# Reading a Binding Site: An Antibody on a Two-Helix Surface

The target is an anti-sigma factor antagonist from an Anaerolineaceae bacterium. Proteins of this family help control transcription by binding anti-sigma factors. The binder is an antibody Fv, one heavy and one light variable domain, and each chain is numbered sequentially from its first residue.

Target sequence: MEIRTEIMKRTVLVTVSGEVNSATAPELDQLLREQIAAGHKNLVVNLQDVSFMSSAGLQALIGAQMKVRRMVPPGNVVLSEVPPRLKETFELVGFHHVFTLYDSNLEAVGSF

Starting design, heavy then light: VH: EVQLVESGGGLVQPGGSLRLSCAASGFTYGVGGMHWVRQAPGKGLEWVASIILYIGYTSYADSVKGRFTISADTSKNTAYLQMNSLRAEDTAVYYCARLVVGDHGPIGLAYWGQGTLVTVSS VL: DIQMTQSPSSLSASVGDRVTITCRASQSSSNFFAWYQQKPGKAPKLLIYSADILQSGVPSRFSGSRSGTDFTLTISSLQPEDFATYYCQQAYRNILTFGQGTKVEIK

Here is the predicted structure of the unmutated complex.
């Protein structure tokens, strides 16, 4: 699993690649916490190259969303370029009710 | 160790109500949700309802919409199935089951209770 | 609604036989496909998930495969403890659909 961050004005683009499992999800969780602690509350998480996401990875995304929603004024976590198989997992567990999914980074960043 | 224990089954007249409980233990954080699945005597499995625990989003089979309500109390680690306007065709063993997401994606209904019998008879 | 058509509805086989059970989904809509074993008076037990992955503790004589909307459960060498009813299941979003079941009887 690799993670890149790119800071744009009031938005952070977090690009995740590879497998997000119980062994690698803590790294994603820590990175998201660090961005939020630094004051970033408008997050785009790009998942185009994510092959799998375990419950630990899903919980890291939920945790980040709950944290930014409690900030003043509230932030938001949005997801971009979610692969079809991962989108099916997300719909099975109801993430389409928690996160807005965008087809591109441009649309996702533009939502802020 | 994950355990699911159903309770609340019994004999009820048509048009009556029952509330089933599913007490869970041994769970760590889970995003998959709780499901009710029923099995009429001598018949196959029928999915009834689900609840996604973090957001409370519920879904129902067409055969029970408007009559059954699934809910959960996450502080008690318990899911409920409120069954109203019961009919003879609702007679079944009711199982609760836990949908699990593992390291390689969704596993499915990996944990089941032993079931509770509901009999709807005049 | 997704319907699951499972066949056969029952079969008889001898110990050591290769047994094949099939399910067809009415639509090609999901990667979340599972097989369950149920013995009389017991809760179902998950055997296979994601069409072809064995659940922990399941003997290697069980296998699953997928071709489009067709899903197959195979028992390569039937054992006496495999006498049970088998169900396929597909998920679409958070809605689950089961096949009608296949009863396997040992001669």
């Amino acid at each position: 699993m690799e993670i890149r961050t790119e800071i744009m004005k009031r938005t952070v683009l977090v690009t995740v690649s590879g497998e997000v499992n119980s062994a690698t999800a803590p790294e994603l969780d820590q990175l998201l916490r660090e961005q939020i602690a630094a004051g970033h509350k408008n997050l785009v998480v790009n998942l185009q190259d994510v092959s799998f996401m375990s419950s630990a990875g899903l919980q890291a995304l939920i945790g980040a969303q709950m944290k930014v929603r409690r900030m003043v004024p509230p932030g938001n976590v949005v997801l971009s370029e979610v692969p079809p198989r991962l989108k099916e997992t997300f719909e099975l567990v109801g993430f389409h009710h928690v996160f807005t999914l965008y087809d591109s980074n441009l649309e996702a960043v533009g939502s802020f | 160790e994950v355990q699911l224990v159903e309770s609340g089954g019994g004999l009820v007249q048509p048009g009556g109500s029952l509330r089933l409980s599913c007490a869970a233990s041994g769970f760590t954080y889970g995003v998959g949700g709780m499901h009710w699945v029923r099995q009429a005597p001598g018949k196959g499995l029928e999915w009834v309802a689900s609840i996604i625990l973090y957001i409370g989003y519920t879904s129902y089979a067409d055969s029970v919409k408007g009559r059954f309500t699934i809910s959960a109390d996450t502080s008690k680690n318990t899911a409920y199935l409120q069954m109203n306007s019961l009919r003879a065709e609702d007679t079944a063993v009711y199982y609760c089951a836990r949908l699990v997401v593992g390291d390689h994606g969704p596993i499915g209904l990996a944990y089941w209770g032993q079931g509770t019998l509901v009999t709807v008879s005049s | 609604d997704i319907q699951m058509t499972q066949s056969p509805s029952s079969l008889s086989a001898s110990v050591g036989d290769r047994v094949t059970i099939t399910c067809r989904a009415s639509q090609s809509s999901s990667n979340f496909f599972a097989w369950y074993q149920q013995k009389p008076g017991k809760a179902p037990k998950l055997l296979i998930y994601s069409a072809d992955i064995l659940q922990s503790g399941v003997p290697s004589r069980f296998s699953g495969s997928r071709s489009g909307t067709d899903f197959t459960l195979t028992i390569s060498s039937l054992q006496p403890e495999d006498f049970a009813t088998y169900y396929c299941q597909q998920a679409y979003r958070n809605i689950l659909t089961f096949g009608q079941g296949t009863k396997v009887e040992i001669k």

The target's site has three parts. Two helices, one running from S55 to M66 and the other from E88 to V98 with a break at G94, offer a greasy surface that includes L58, I62, L92 and V93. Beside them lies a polar loop with E19, N21 and S22, and the second helix has an acidic edge at E88 and E91. In the starting design, heavy CDR-H1 and CDR-H2 cover the helices, CDR-H3 reaches the polar loop, and the light chain sits along the acidic edge.

Structures and binding effects alike are plausible estimates from a structure prediction model; nothing here has been measured. Each candidate is compared with the incumbent, the best design so far.

## The acidic edge and the first heavy loop

The first candidate carries light R93Y, in CDR-L3, and heavy G105L, in CDR-H3. Together they are predicted to impair binding severely. In the incumbent, light R93 forms a salt bridge with target E91, while heavy G105 only grazes F52. The candidate has no reliable modelled placement, so its new contacts cannot be read. One likely factor is charge: tyrosine cannot replace arginine's ionic pairing with E91. The incumbent stays.

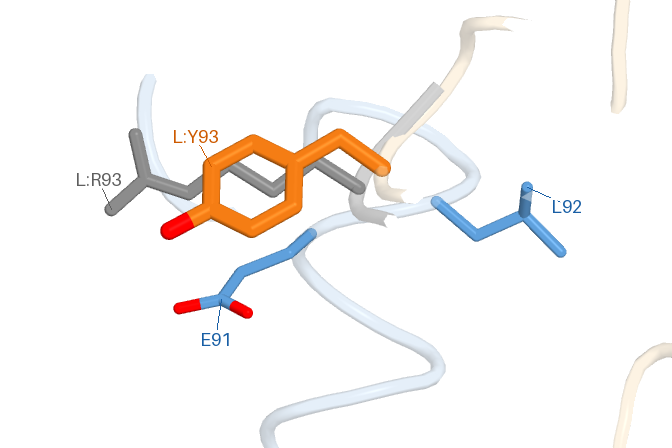
Close-up of light R93Y near target E91 and L92, with the old side chain gray, the new one orange and the target's residues blue. Only one of the repeated predictions is pictured each time, with dashes for its possible hydrogen bonds; the text counts only contacts that most of the models share.

Next come heavy Y29D, in CDR-H1, and light N94Q, in CDR-L3. This pair is predicted to improve binding, and both substitutions are carried forward. D29 now rests against target Q59, which Y29 only brushed, while Q94 keeps just a light touch on L92. Elsewhere, heavy V31 reaches V93 and heavy Y54 gains F95 and V98. The added greasy contact may contribute, but the two substitutions cannot be separated.

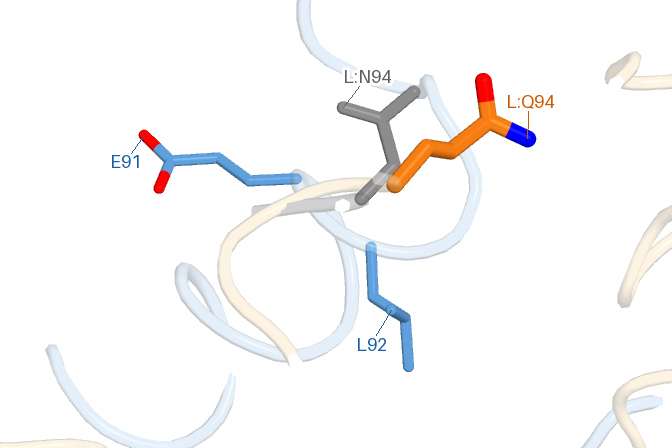
Close-up of light N94Q, with target E91 and L92.

## CDR-H3 and the polar loop

The next candidate changes two CDR-H3 positions, heavy V101I and heavy H104R. It is computed to be favorable, and it becomes the incumbent. V101 touches target S54 and L58; the larger I101 also meets S55 and V93. H104 lies against F52, and R104 keeps that contact while adding a salt bridge with E19. Extra greasy surface and a new charge pair both suit their surroundings, though either could be doing most of the work.

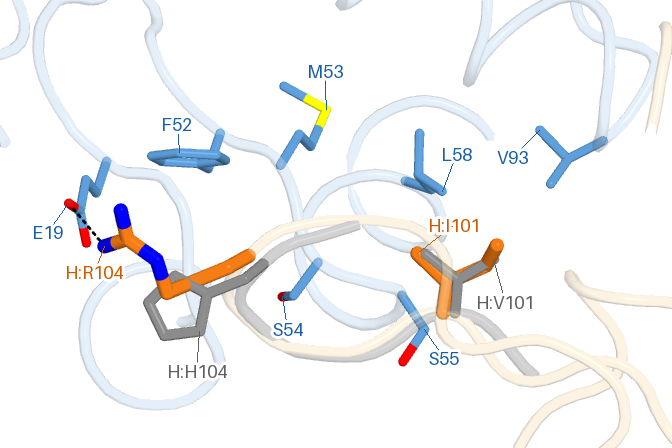
Close-up of heavy V101I and H104R, with target residues including E19, F52, S55, L58 and V93.

Now heavy D103L, in CDR-H3, is paired with light N31S, in CDR-L1. Computed binding goes down, and the incumbent is kept. Heavy D103 hydrogen-bonds to target S22, including its backbone; L103 still touches N21 but loses those bonds, as a side chain with no polar group must. On the light chain, N31 gives up its hydrogen bonds to E88 and S31 merely grazes it. New contacts from heavy D29 and V31 to S55 do not make up the difference.

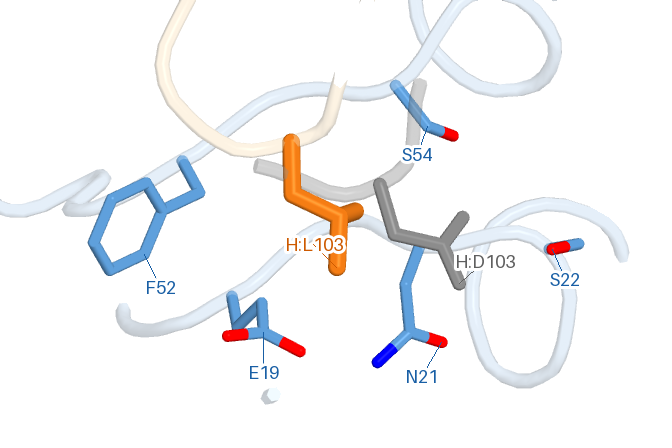
Close-up of heavy D103L, with target residues including E19, N21, S22 and S54.

Four substitutions arrive together: heavy Y57N in CDR-H2, heavy D103Y and G105W in CDR-H3, and light S30K in CDR-L1. The set is predicted to destabilize the complex strongly and is dropped. Before the change, Y57 covers target H97, D103 bonds to S22, and G105 and S30 make only slight contact with F52 and E88. The new placement is unreliable, so the contacts assign no blame. Two bulky aromatic residues in CDR-H3 may simply be hard to fit.

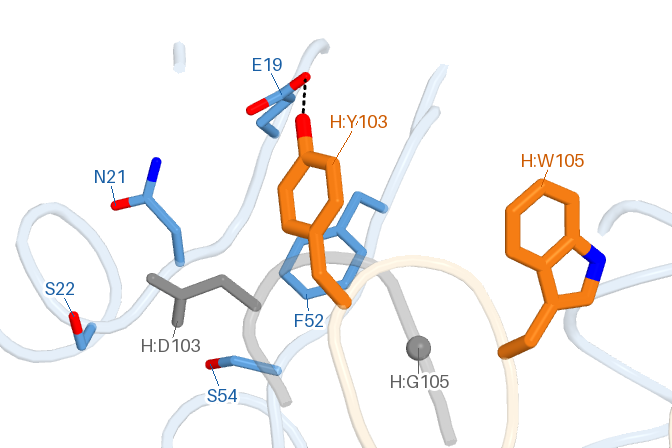
Close-up of heavy D103Y and G105W, with target residues including N21, S22 and F52.

## The helices under CDR-H2, and nearby loops

The next candidate combines heavy G32R, in CDR-H1, with heavy Y54F, in CDR-H2. It is computed to be strongly unfavorable, so neither is kept. Position 32 has no steady target contact before or after. Y54, however, touches target I62, F95 and V98 and hydrogen-bonds to the backbone of V93; F54 keeps only I62. Phenylalanine lacks tyrosine's hydroxyl, which plausibly explains the missing bond. Heavy V31 also loses V93, so the damage spreads, and G32R may share in it.

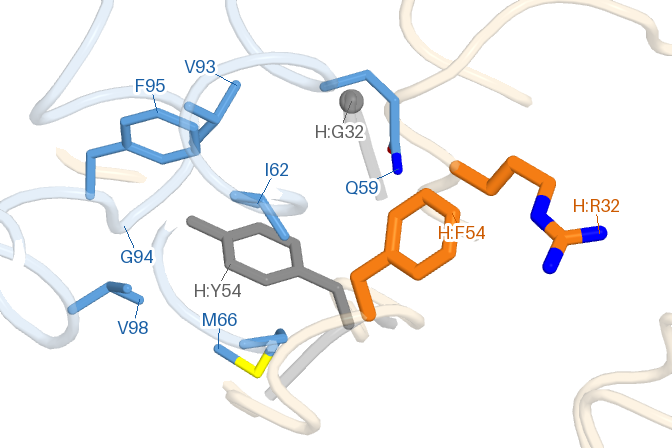
Close-up of heavy Y54F and G32R, with target residues including I62, V93, F95 and V98.

Four more substitutions follow: heavy G30N in CDR-H1, heavy G102P in CDR-H3, and light A91L and L96A in CDR-L3. As a set they are predicted to improve binding, and all four are carried forward. N30 and P102 make only slight contact with the target, and position 96 makes none either way. Light L91 now lies against target L92, where A91 had merely grazed it, a sensible gain for a larger greasy side chain. Heavy D29 also hydrogen-bonds to S55, and I101 pairs with S55 backbone to backbone. R104, meanwhile, loses its contact with F52. No single substitution can claim the result.

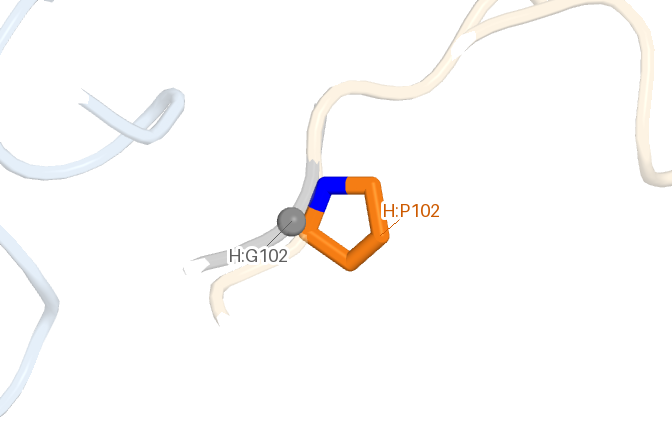
Close-up of heavy G102P, with no target residue close enough to be drawn.

Heavy Y54I, in CDR-H2, is tested with heavy R104H, in CDR-H3. Computed binding goes down by a large margin, and the incumbent stands. I54 meets target Q59 and I62 but gives up F95, V98 and the bond to V93's backbone. Isoleucine is greasy enough for this surface but has no polar group to make that bond. At position 104 one slight contact, with E19, is traded for another, with F52, which says little.

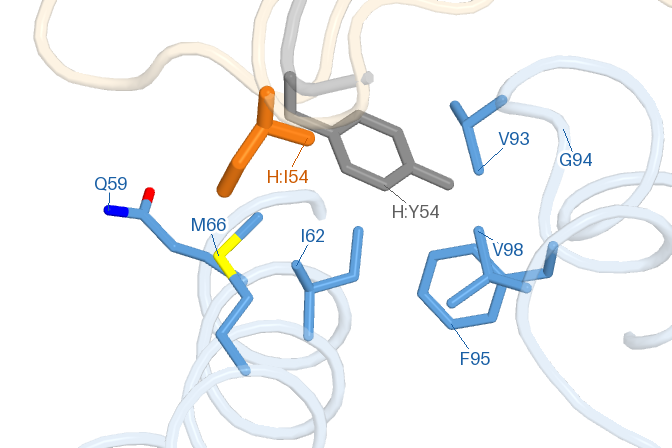
Close-up of heavy Y54I, with target residues including Q59, I62, V93, F95 and V98.

The next pair is heavy Y57S, in CDR-H2, and heavy I101F, in CDR-H3. It is predicted to impair binding and is set aside. S57 retains only a faint touch on target H97. F101 actually gains contacts, reaching S55, L58, L92 and V93 while keeping its backbone bonds to S55. Yet heavy L99 and light L91 both lose L92, and heavy I55 loses V98. Perhaps the bulkier ring displaces its neighbors: more contact at one position need not mean a better interface.

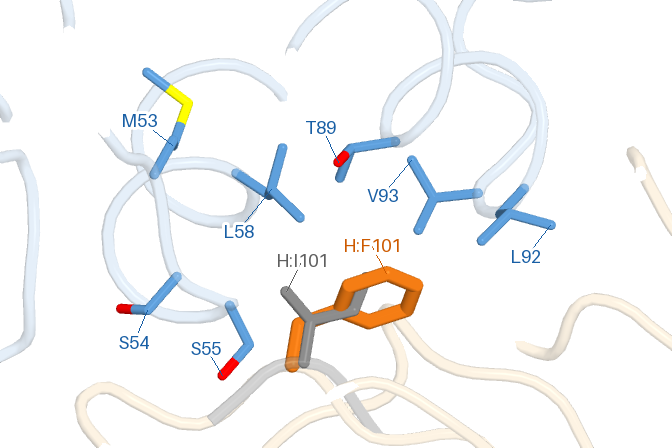
Close-up of heavy I101F, with target residues including S54, S55, L58, L92 and V93.

Four positions change in the next candidate: heavy I52L and Y54L in CDR-H2, heavy L99H in CDR-H3, and light R93K in CDR-L3. The combination is computed to be unfavorable, and none is kept. L54 covers target L58, Q59, I62 and V93 but loses F95, V98 and the backbone bond. L52 has only glancing contacts where I52 sat firmly on V93. H99 stays on L92 and gains a bond to its backbone. K93 is still positively charged, yet its salt bridge with E91 is gone. With so many changes, the cause stays open.

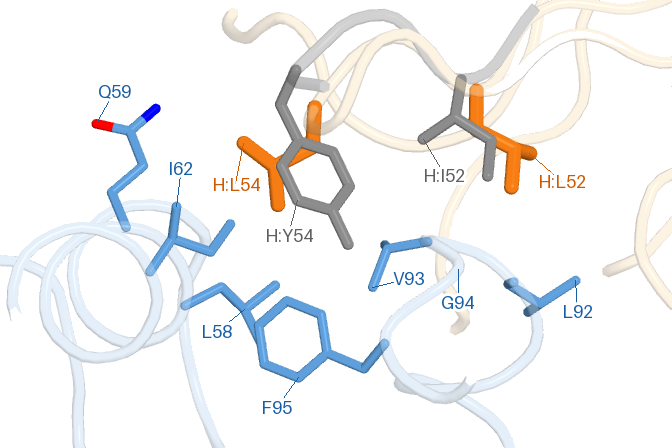
Close-up of heavy Y54L and I52L, with the old binder laid onto the new pose and target residues including L58, I62, L92 and V93.

## Y54, D103 and their light-chain neighbors

Another set of four brings heavy N30D in CDR-H1, Y54D in CDR-H2 and D103Y in CDR-H3, with light Q94H in CDR-L3. It is predicted to destabilize the complex strongly, and the incumbent remains. The old contacts include Y54's on the helices, D103's bonds to target S22 and S54, and Q94's bonds to the backbone of E91 and L92. No trustworthy new placement replaces them. A charged aspartate is probably a poor match for the greasy I62, F95 and V98.

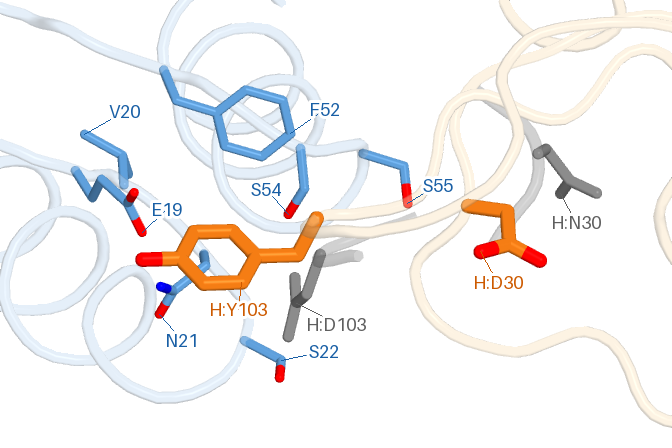
Close-up of heavy D103Y and N30D, with the variant laid onto the earlier design's pose and target residues including N21, S22 and S54.

Heavy Y54F now returns with heavy L99P and P102F, both in CDR-H3, and light L91M, in CDR-L3. Computed binding goes down sharply, and all four are dropped. F54 again keeps target I62 alone. P99 loses L92 altogether, F102 makes the same slight contacts as P102, and M91 still covers L92. Heavy I101 also loses its backbone pairing with S55. The missing tyrosine hydroxyl is again a likely contributor, but L99P confounds the reading.

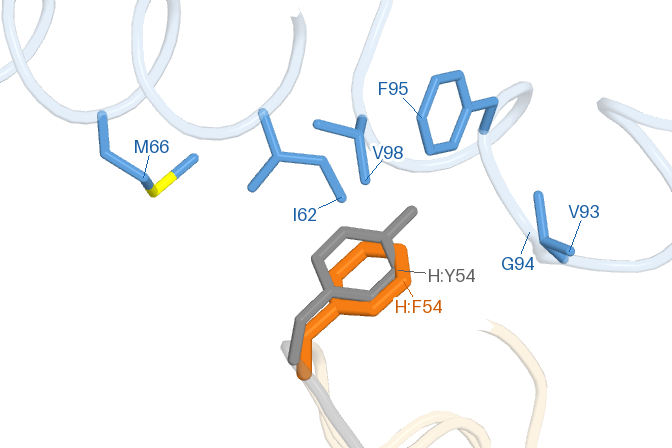
Close-up of heavy Y54F, with target residues including I62, V93, F95 and V98.

Heavy D103T, in CDR-H3, is joined by light F32K, in CDR-L1. The pair is computed to be highly unfavorable and is not adopted. T103 touches target S54 but loses N21 and the hydrogen bonds to S22 and S54. K32 keeps L92 while losing E88 and T89. Threonine is polar but smaller and uncharged, which may be why it cannot stand in for aspartate here.

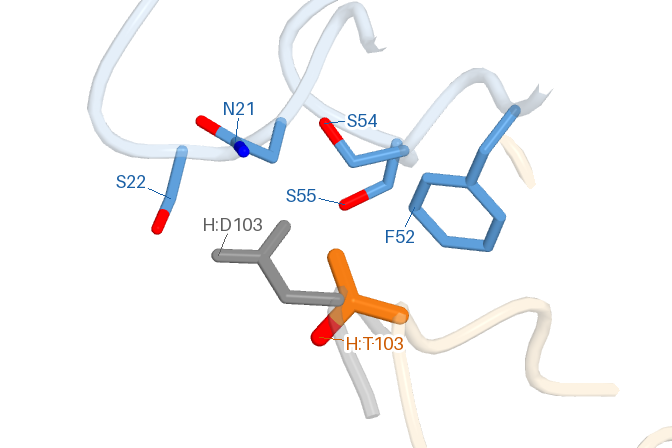
Close-up of heavy D103T, with target residues including N21, S22 and S54.

Next, heavy Y54S, in CDR-H2, is combined with light F32L, in CDR-L1. Binding is predicted to be impaired, and the incumbent holds. S54 barely reaches target I62, as expected of so small a side chain. L32 keeps E88 and L92 but loses T89. Light S30 gains a hydrogen bond to E88 just as N31 loses its own.

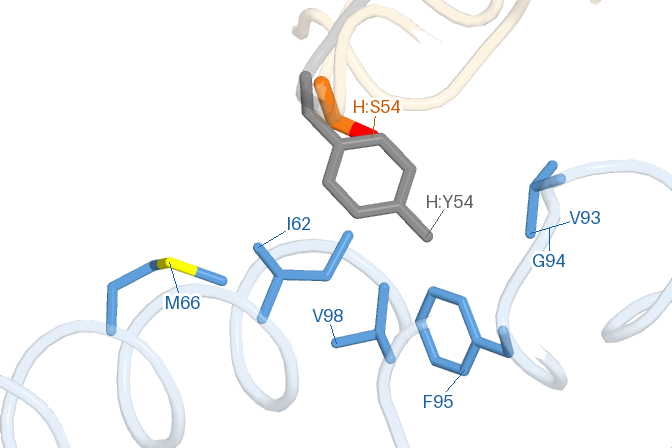
Close-up of heavy Y54S, with target residues including I62, V93, F95 and V98.

Finally, heavy P102F and I107S both fall in CDR-H3. They are predicted to impair binding, and neither is carried forward. F102 keeps a slight touch on target S54 but not on F52, and S107 loses faint contacts with F52 and L92. Heavy V31 also loses S55, and light N31 its bond to E88. These modest shifts only partly explain the result.

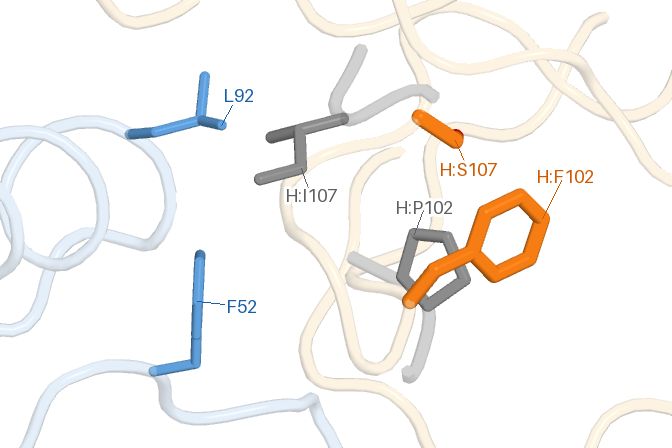
Close-up of heavy P102F and I107S, with target F52 and L92.

The overall best is therefore the candidate that introduced G30N, G102P, A91L and L96A on top of Y29D, N94Q, V101I and H104R. Its computed binding is far better than the starting design's, and its modelled interface is confident.

Final design, heavy then light: VH: EVQLVESGGGLVQPGGSLRLSCAASGFTDNVGGMHWVRQAPGKGLEWVASIILYIGYTSYADSVKGRFTISADTSKNTAYLQMNSLRAEDTAVYYCARLVIPDRGPIGLAYWGQGTLVTVSS VL: DIQMTQSPSSLSASVGDRVTITCRASQSSSNFFAWYQQKPGKAPKLLIYSADILQSGVPSRFSGSRSGTDFTLTISSLQPEDFATYYCQQLYRQIATFGQGTKVEIK

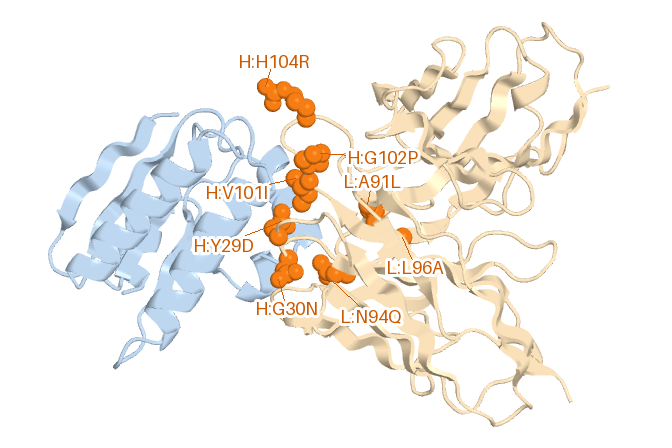
The whole final complex, with the target pale blue, the binder pale orange and the side chains that differ from the start shown as orange spheres.

## What this target wants from a binder

Every candidate changes at least two residues, so these lessons are what the predictions favor, not proof about single positions.

On the helices, the predictions favor tyrosine at heavy 54, which combines greasy contact with a hydrogen bond to V93's backbone. Phenylalanine, isoleucine, leucine, serine and aspartate all appear only in candidates that fare worse. Around it, greasy side chains of moderate size suit heavy 31, 52, 99 and 101 and light 91. At 101, isoleucine came with a gain and phenylalanine with a loss. An aromatic residue seems to suit light 32, since leucine and lysine both accompany losses, and heavy Y57 looks worth keeping over H97.

At the polar loop, aspartate at heavy 103 is favored for its bonds to S22; leucine, threonine and tyrosine all coincide with losses. Along the acidic edge, arginine at light 93 pairs with E91, and neither tyrosine nor lysine matches it in the candidates seen. Light N31 and Q94 add hydrogen bonds there.

What to avoid, on this evidence, is losing the hydroxyl at heavy 54, removing the charge at heavy 103, or placing large side chains at heavy 105, where both leucine and tryptophan accompany severe losses.